Interface edits in a minibinder against an SRPBCC family protein

The binder covered a largely helical surface on its target, an SRPBCC family protein from the Terrabacteria group. At one end, aliphatic side chains and a neighbouring loop formed a hydrophobic patch; at the other, a phenylalanine lay among a cluster of arginines. All structures and binding effects described here were computed, not measured.

Target sequence: MARVSYTVTTDVSPQVVWDALTEFGPRRAELWPDLSPSSFKVLERGETWARVREGTAGLGIWSIERYEWKEPVITATVEEANAAQTGGTWRMEVRPRNGGGSVLTINMDRRAKGIVGHLIHGLFQITNGRFLAGRTRRMLSNLRG

Starting sequence of the 63-residue minibinder: NNEKKRVIRVAVVLLSQLAEEYEDVVEDAEDGDDDEEEVEEEMAAFMIAMFILAKLAIKLQKQ

Here is the predicted structure of the unmutated complex.
Amino acid sequence: MARVSYTVTTDVSPQVVWDALTEFGPRRAELWPDLSPSSFKVLERGETWARVREGTAGLGIWSIERYEWKEPVITATVEEANAAQTGGTWRMEVRPRNGGGSVLTINMDRRAKGIVGHLIHGLFQITNGRFLAGRTRRMLSNLRG
Amino acid sequence: NNEKKRVIRVAVVLLSQLAEEYEDVVEDAEDGDDDEEEVEEEMAAFMIAMFILAKLAIKLQKQ
């Protein structure tokens, strides 16, 4: 099981960050460093929600997640996955940072499934969200460039 | 078997990603005014995670 919370700061404005977090076109896979373009597919979407398949090409890791959002919060819930149990969540909130830019608060509450799932989620927990914060900062750096 | 091979491949990819993040922590520590205690904790967490993954990958490869 992984239950972690972390924060990340950025010079990018809250609106630009928000637009990126709710981006479910092909650009999403260009922004997130660990999302495979060949494994990413939007299954259904509405104005404030999306069901997507996300995965890692060549590794056989996949999930189907339902994203729901109401600015400034977006939440993903696992509907089906081969490395995580149904019902696990990933929540992001974007707020203005004093002095400019944004603060992102991220909360994950997911349960592992299978050997690969326990490996991945165990590492999230061992690093106490630090690994995930770094991956999030890389995504944010792609917005600046 | 295929599951074993998949676990090894995942461990290797995770090791690469952890190494990227560890390099950032080391680089930040070299640059700066970061809290020494926080930096040490962060470096330790990454080193522990990488050590565990490396041991697992080696063990599985030898089976």
């Amino acid at each position: 099981m992984a239950r972690v919370s972390y924060t990340v700061t950025t010079d990018v404005s809250p609106q630009v960050v928000w637009d990126a977090l709710t981006e479910f076109g092909p650009r999403r896979a260009e922004l997130w460093p660990d999302l495979s373009p060949s494994s990413f597919k939007v299954l259904e979407r509405g104005e404030t929600w999306a069901r997507v398949r996300e995965g890692t090409a060549g590794l056989g890791i996949w999930s189907i997640e339902r994203y729901e959002w109401k600015e400034p919060v977006i939440t993903a819930t696992v509907e089906e996955a081969n490395a995580a149990q149904t019902g696990g969540t990933w929540r992001m909130e974007v707020r203005p940072r004093n002095g400019g830019g944004s603060v992102l608060t991220i909360n994950m509450d997911r349960r592992a499934k299978g050997i690969v799932g326990h490996l991945i989620h165990g590492l999230f927990q061992i690093t106490n969200g630090r690994f995930l914060a770094g991956r999030t900062r890389r995504m944010l750096s792609n917005l600046r460039g | 078997n295929n599951e074993k091979k998949r676990v090894i491949r995942v461990a290797v990819v995770l090791l690469s990603q952890l190494a990227e993040e560890y390099e950032d922590v080391v680089e930040d520590a070299e640059d700066g005014d970061d809290d020494e205690e926080e930096v040490e904790e962060e470096m330790a967490a990454f080193m522990i995670a990488m050590f565990i993954l490396a041991k697992l990958a080696i063990k599985l490869q030898k089976q």

Binder helix 1 supplied most of the starting interface. Its V7, V10, V13 and L14 covered the hydrophobic patch, while E20, E21 and D24 faced target R135 and R138. From helix 2, binder F46 rested against target T127, R130 and F131. Each candidate was made from the best design so far, called the reference, and compared with it.

1. R6S with R9F, both in helix 1, caused a large predicted loss. Binder R6 had lain against target L59 and hydrogen-bonded to the backbone of L59 and G60, whereas binder R9 only grazed that loop. The candidate could not be placed reliably. Serine may have been too short to reach the loop, although the edits were not tested separately.

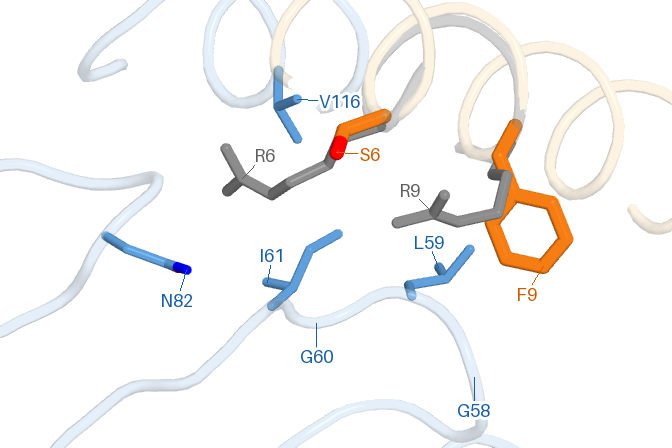
R6S and R9F beside target G58, L59 and G60, with old side chains in gray, new ones in orange and target residues in blue. Here and below, any dashes link polar atoms that lie close in one sampled model; some don't hold up in repeat predictions, and the text doesn't count them.

2. With Q17K and E21D in helix 1, predicted affinity decreased sharply. Binder Q17 had hydrogen-bonded to target D34, and binder E21 had formed salt bridges with target R135 and R138. No dependable binding geometry emerged. Lysine brought positive charge near the arginines and aspartate shortened the acid's reach, but their individual effects remained unknown.

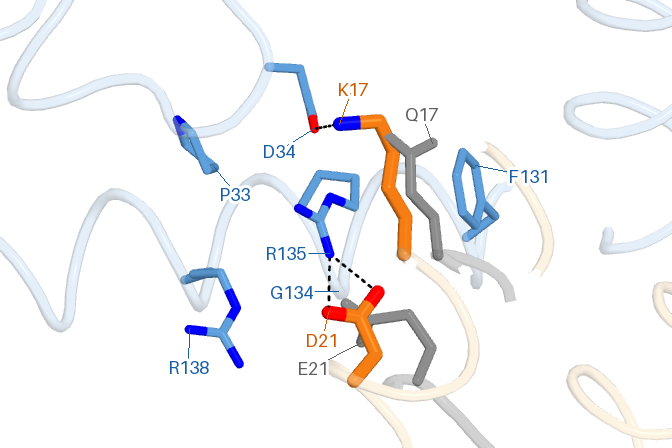
Q17K and E21D with target D34, F131, R135 and R138.

3. Combining R6S, L18V, E42Q and L53S produced a large predicted loss. In the reference, binder R6 held the target loop, L18 met target L123 and F131, E42 lay against target R130, and L53 brushed target L119. The candidate's position on the target was uncertain. The recurrence of R6S cast suspicion on it without isolating it.

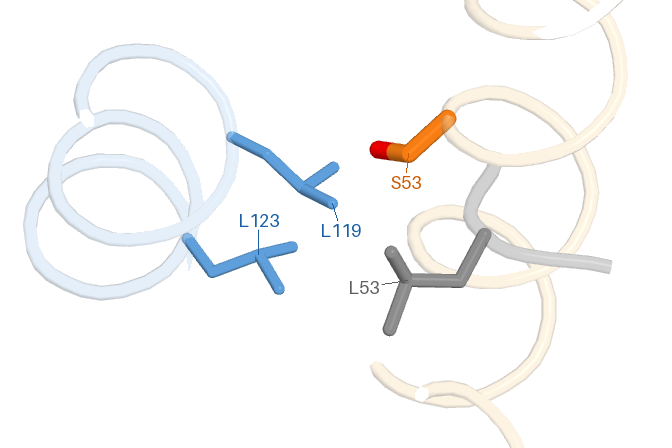
L53S, overlaid on the reference pose, near target L119 and L123.

4. The helix 2 edits E42Y and A49I greatly decreased predicted affinity. Binder E42 had contacted target R130, and A49 had only just reached target L123, I126 and T127. Both replacements were bulkier, so crowding was plausible, but there was no reliable complex in which to check it.

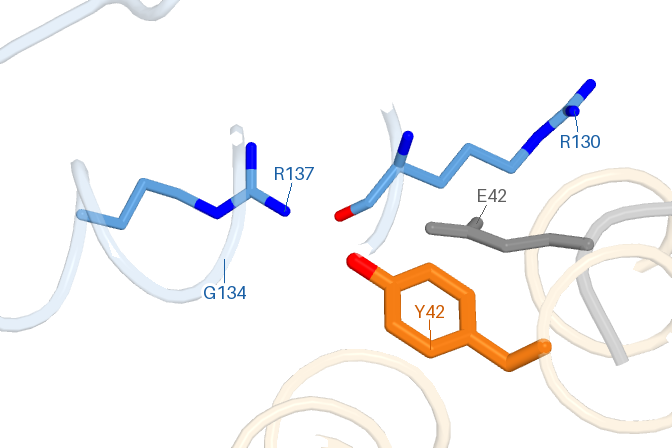
E42Y, superimposed on the reference pose, with target R130, G134 and R137.

5. R6W with L53I gave a predicted gain and became the reference. Binder W6 kept a hydrogen bond to the backbone of target L59, gave up the one to G60, and leaned against target V116. An indole offers both a hydrogen-bond donor and a broad nonpolar face, which probably suited this junction of loop and helix. Binder I53 and V10 now also met target L119, while binder L56 lost that contact. Either edit could have supplied the gain.

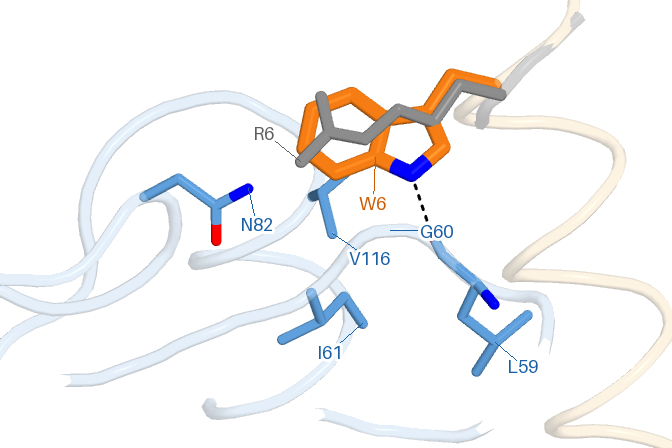
R6W with target L59, G60, N82 and V116.

6. S16A left predicted affinity essentially unchanged and was not retained. Neither serine nor alanine at this helix 1 position made lasting contact with the target, so the hydroxyl appeared dispensable.

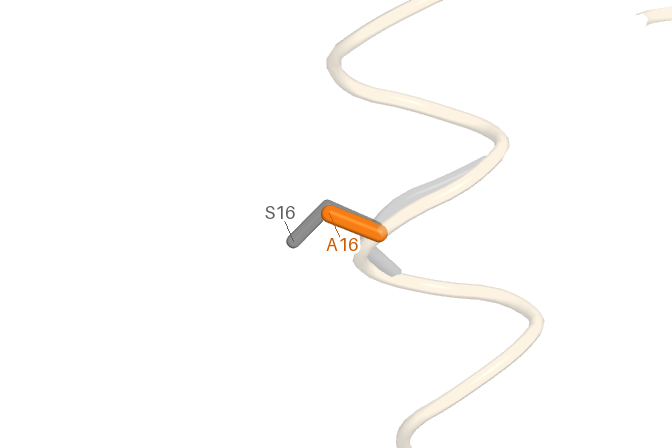
S16A, with no target residue near enough to draw.

7. D31N made no appreciable difference to predicted affinity, and the reference stood. This helix 1 position stayed clear of the target with or without its negative charge.

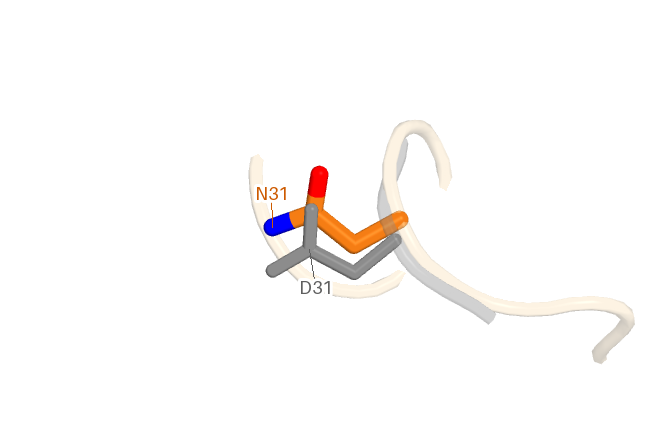
D31N, with no target residue within drawing range.

8. Q17W, D28R, E41K and E42S together increased predicted affinity, and all were carried forward. Binder W17 exchanged glutamine's hydrogen bond for packing against target D34, T56 and F131. Around target R130, binder K41 lost the salt bridge made by E41, but S42 formed a hydrogen bond and E38 gained a salt bridge. Less favorably, binder R28 sat near the like-charged target R137, and binder D24 lost its pairing with target R138. The aromatic packing or the rearrangement around R130 may have outweighed these costs.

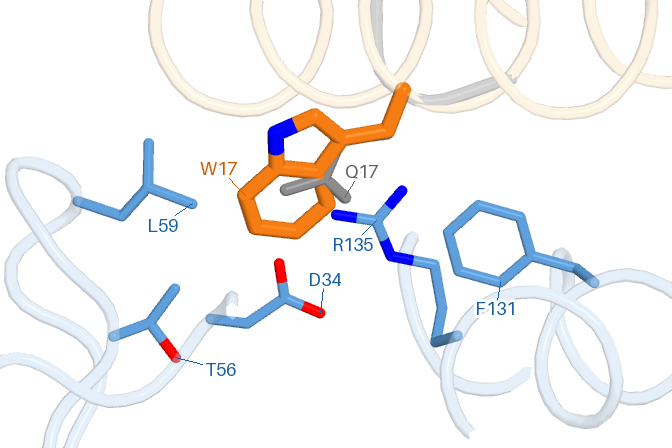
Q17W among target D34, T56, L59, F131 and R135.

9. V10M with I52Y led to a large predicted loss. Binder M10 retained valine's contacts with target L59, I61, V116 and I120 but lost L119, which binder L56 picked up. In helix 2, I52 had skimmed target I126, and Y52 found no consistent partner. These modest changes did not explain the size of the loss.

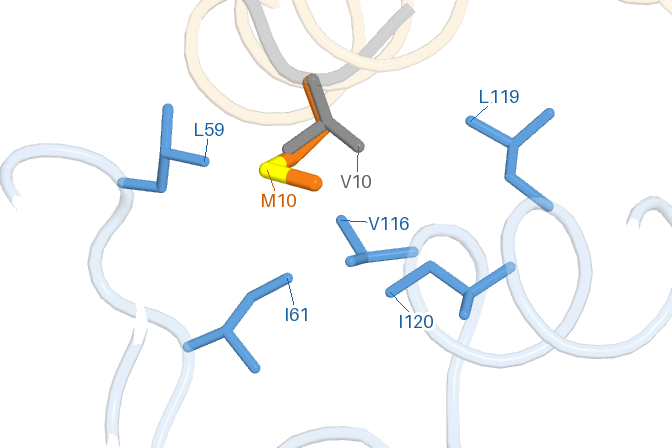
V10M with target L59, I61, V116, L119 and I120.

10. After the binder edits E3M, E21G, R28L and D34M, predicted affinity decreased steeply. Binder E21 had been well engaged with target F131, G134, R135 and R138. By contrast, binder E3 hardly reached target I115, R28 faced a like charge, and the binder's own D34, in a loop, had no stable contact. Glycine removed a side chain and can destabilize a helix, but without a trustworthy pose the loss could not be assigned to it.

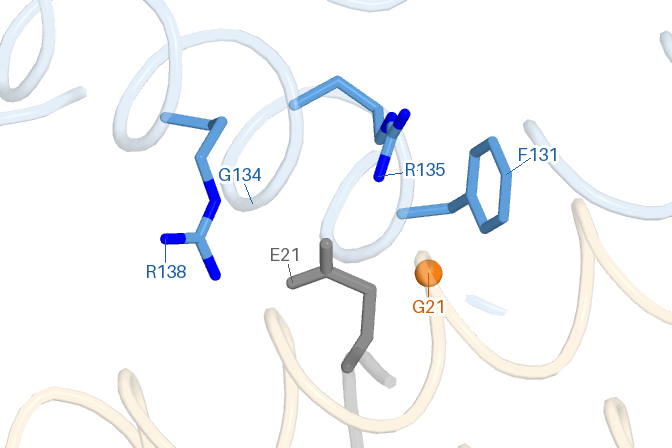
E21G opposite target F131, G134, R135 and R138.

11. V10E and E38L brought a large predicted loss. Binder V10 had been nestled in the hydrophobic patch, and E38 had paired with target R130. The candidate had no well-defined binding mode. Burying a carboxylate among nonpolar side chains is costly, and leucine cannot form a salt bridge, so both edits were plausible causes.

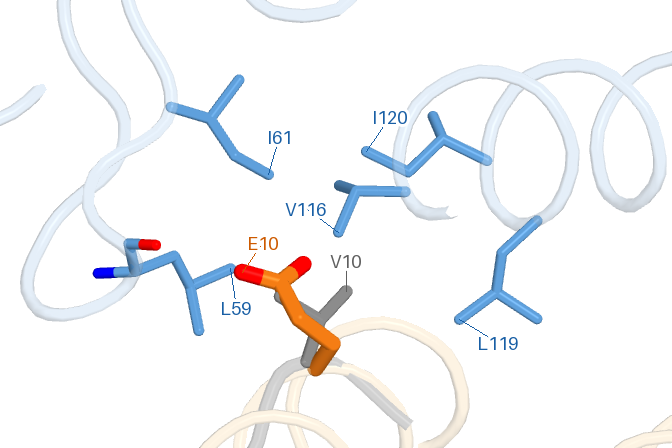
V10E, overlaid on the reference pose, amid target L59, I61, V116, L119 and I120.

12. With W6Y and E37A, predicted affinity held steady, and neither edit was kept. Binder Y6 preserved the hydrogen bond to the target L59 backbone and the contact with V116, suggesting that another polar aromatic could stand in for tryptophan. Binder position 37 remained off the interface. Elsewhere, binder D24 gained a salt bridge to target R137, while some packing against target L119 and F131 disappeared.

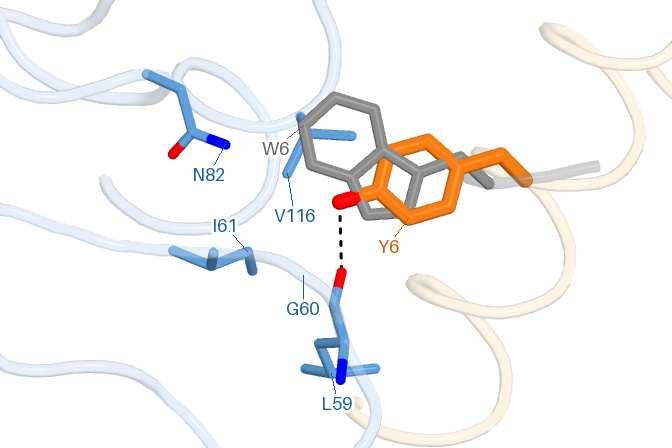
W6Y beside target L59, G60, N82 and V116.

13. L18S alone increased predicted affinity and entered the reference. Leucine at this helix 1 position had pressed against target L123 and F131, which serine scarcely reached. Binder D24 gained a salt bridge with target R137, and binder L56 replaced V10 and I53 against target L119. The smaller side chain may have let the helices settle more favorably, since the local contacts alone did not account for the gain.

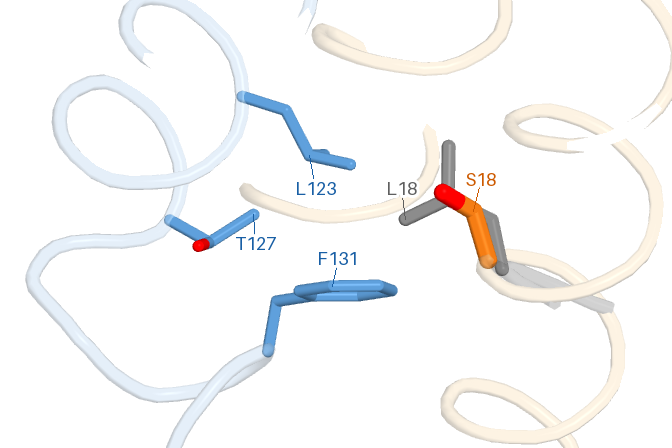
L18S with target L123, T127 and F131.

14. V26R with I53F yielded neither a predicted gain nor a loss, leaving the reference in place. Binder position 26 made no sustained contact in either form. Binder F53 reached target L119 and L123, and A45 met target T127. These additions may have been offset, as binder V10, L14 and D24 lost target I61, L123 and R137, respectively.

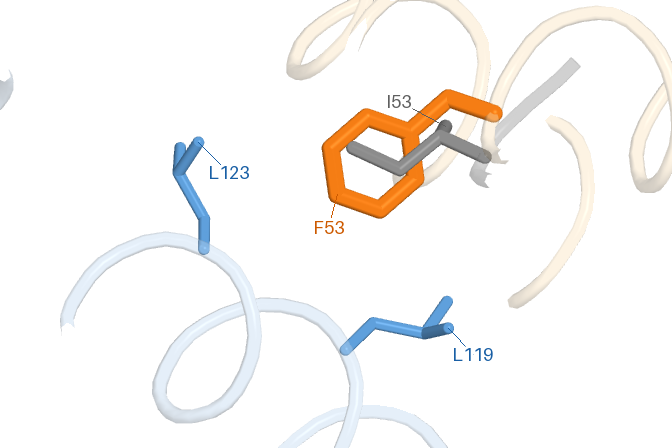
I53F next to target L119 and L123.

15. L14F together with E38I decreased predicted affinity substantially. Binder F14 kept leucine's contacts with target L119, I120 and L123 and added L59 and F131, while I38 lost the salt bridge to target R130. Wider contact was therefore no guarantee of improvement. The ring may have fitted poorly, or the missing acid may have mattered, as it might have in candidate 11.

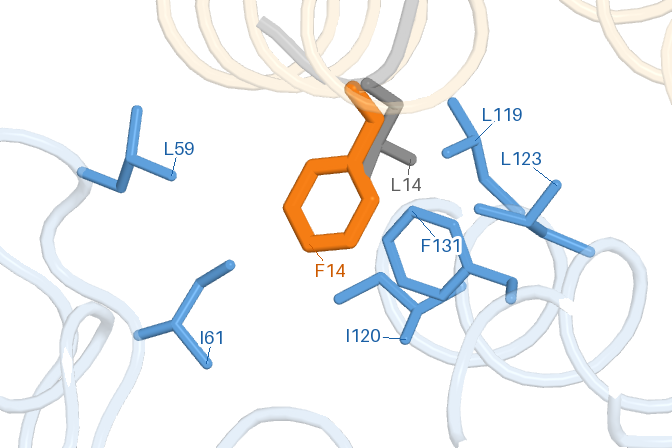
L14F among target L59, L119, I120, L123 and F131.

16. E3A and A45E had little effect on predicted affinity and were not adopted. Binder A3 gave up only a marginal contact with target I115. In helix 2, E45 lay against target I126 and T127 and formed a salt bridge with R130, while binder I48 and A49 also met I126. Binder S42 lost its hydrogen bond to R130, suggesting that the arginine had merely changed partners.

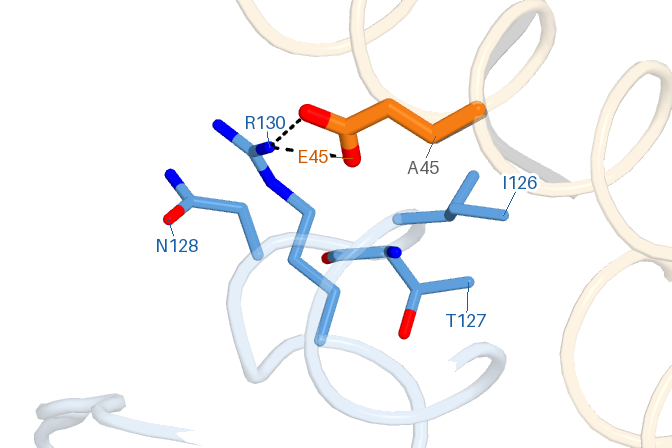
A45E with target I126, T127, N128 and R130.

17. W17M with E21G left predicted affinity about level, so the reference was retained. Binder M17 kept target F131 and added R135, but lost target D34, T56 and L59. G21 made none of glutamate's contacts, yet binder E20 formed a new salt bridge with target R138 in place of a backbone hydrogen bond. This neighbouring acid may have compensated; E21 was not essential in this setting.

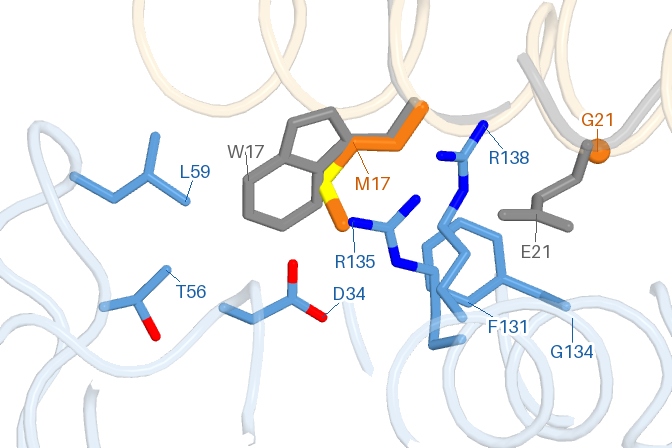
W17M and E21G with target D34, T56, F131, R135 and R138.

18. The helix 1 edits V7F, V13L, W17Y and D24Y resulted in a large predicted loss. Binder V7 had touched target I115, V13 and W17 had shared target L59, and D24 had paired with target R137. No convincing complex was obtained. Enlarged side chains at the patch, an altered ring and a missing acid could each have contributed.

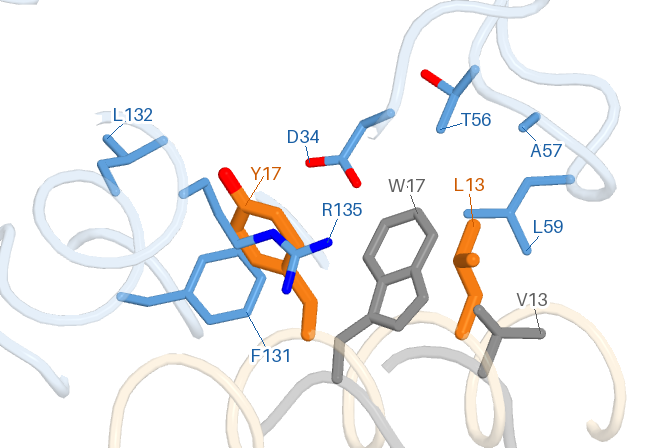
W17Y and V13L, superimposed on the reference pose, with target D34, T56, L59 and F131.

Candidate 13 was the best design overall. It carried R6W, Q17W, L18S, D28R, E41K, E42S and L53I, and showed a large predicted gain over the start, with a confidently modelled interface.

Final sequence: NNEKKWVIRVAVVLLSWSAEEYEDVVERAEDGDDDEEEVEKSMAAFMIAMFIIAKLAIKLQKQ

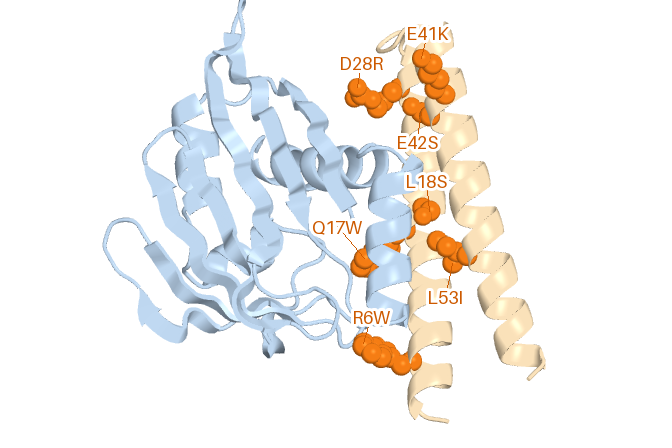
The whole final complex, with the target in pale blue, the binder in pale orange and side chains that differ from the start as orange spheres.

At the hydrophobic patch, the predictions favored a binder with compact aliphatic side chains at positions 7, 10, 13 and 14. Beside them, tryptophan or tyrosine at position 6 could hydrogen-bond to the target L59 backbone while covering V116. Near target F131, the favored arrangement had a sizeable nonpolar residue at binder position 17, either tryptophan or methionine, and a small serine at 18, the only edit to give a predicted gain on its own. Binder F46 and L56 added packing from helix 2, although neither was varied.

At the arginine cluster, the predictions favored acidic and small polar partners: binder E20, E21 and D24 facing target R135, R137 and R138, and binder E38 and S42 facing target R130. Of these, E21 could be spared in one setting, and a further acid at 45 brought no predicted benefit. The predictions argued against serine at binder position 6, glutamate or methionine at 10, lysine at 17, a hydrophobic residue at 38, and extra bulk at 7, 13, 14, 42 or 49. Each of those edits came with others, so they remained suspected rather than established causes of predicted loss.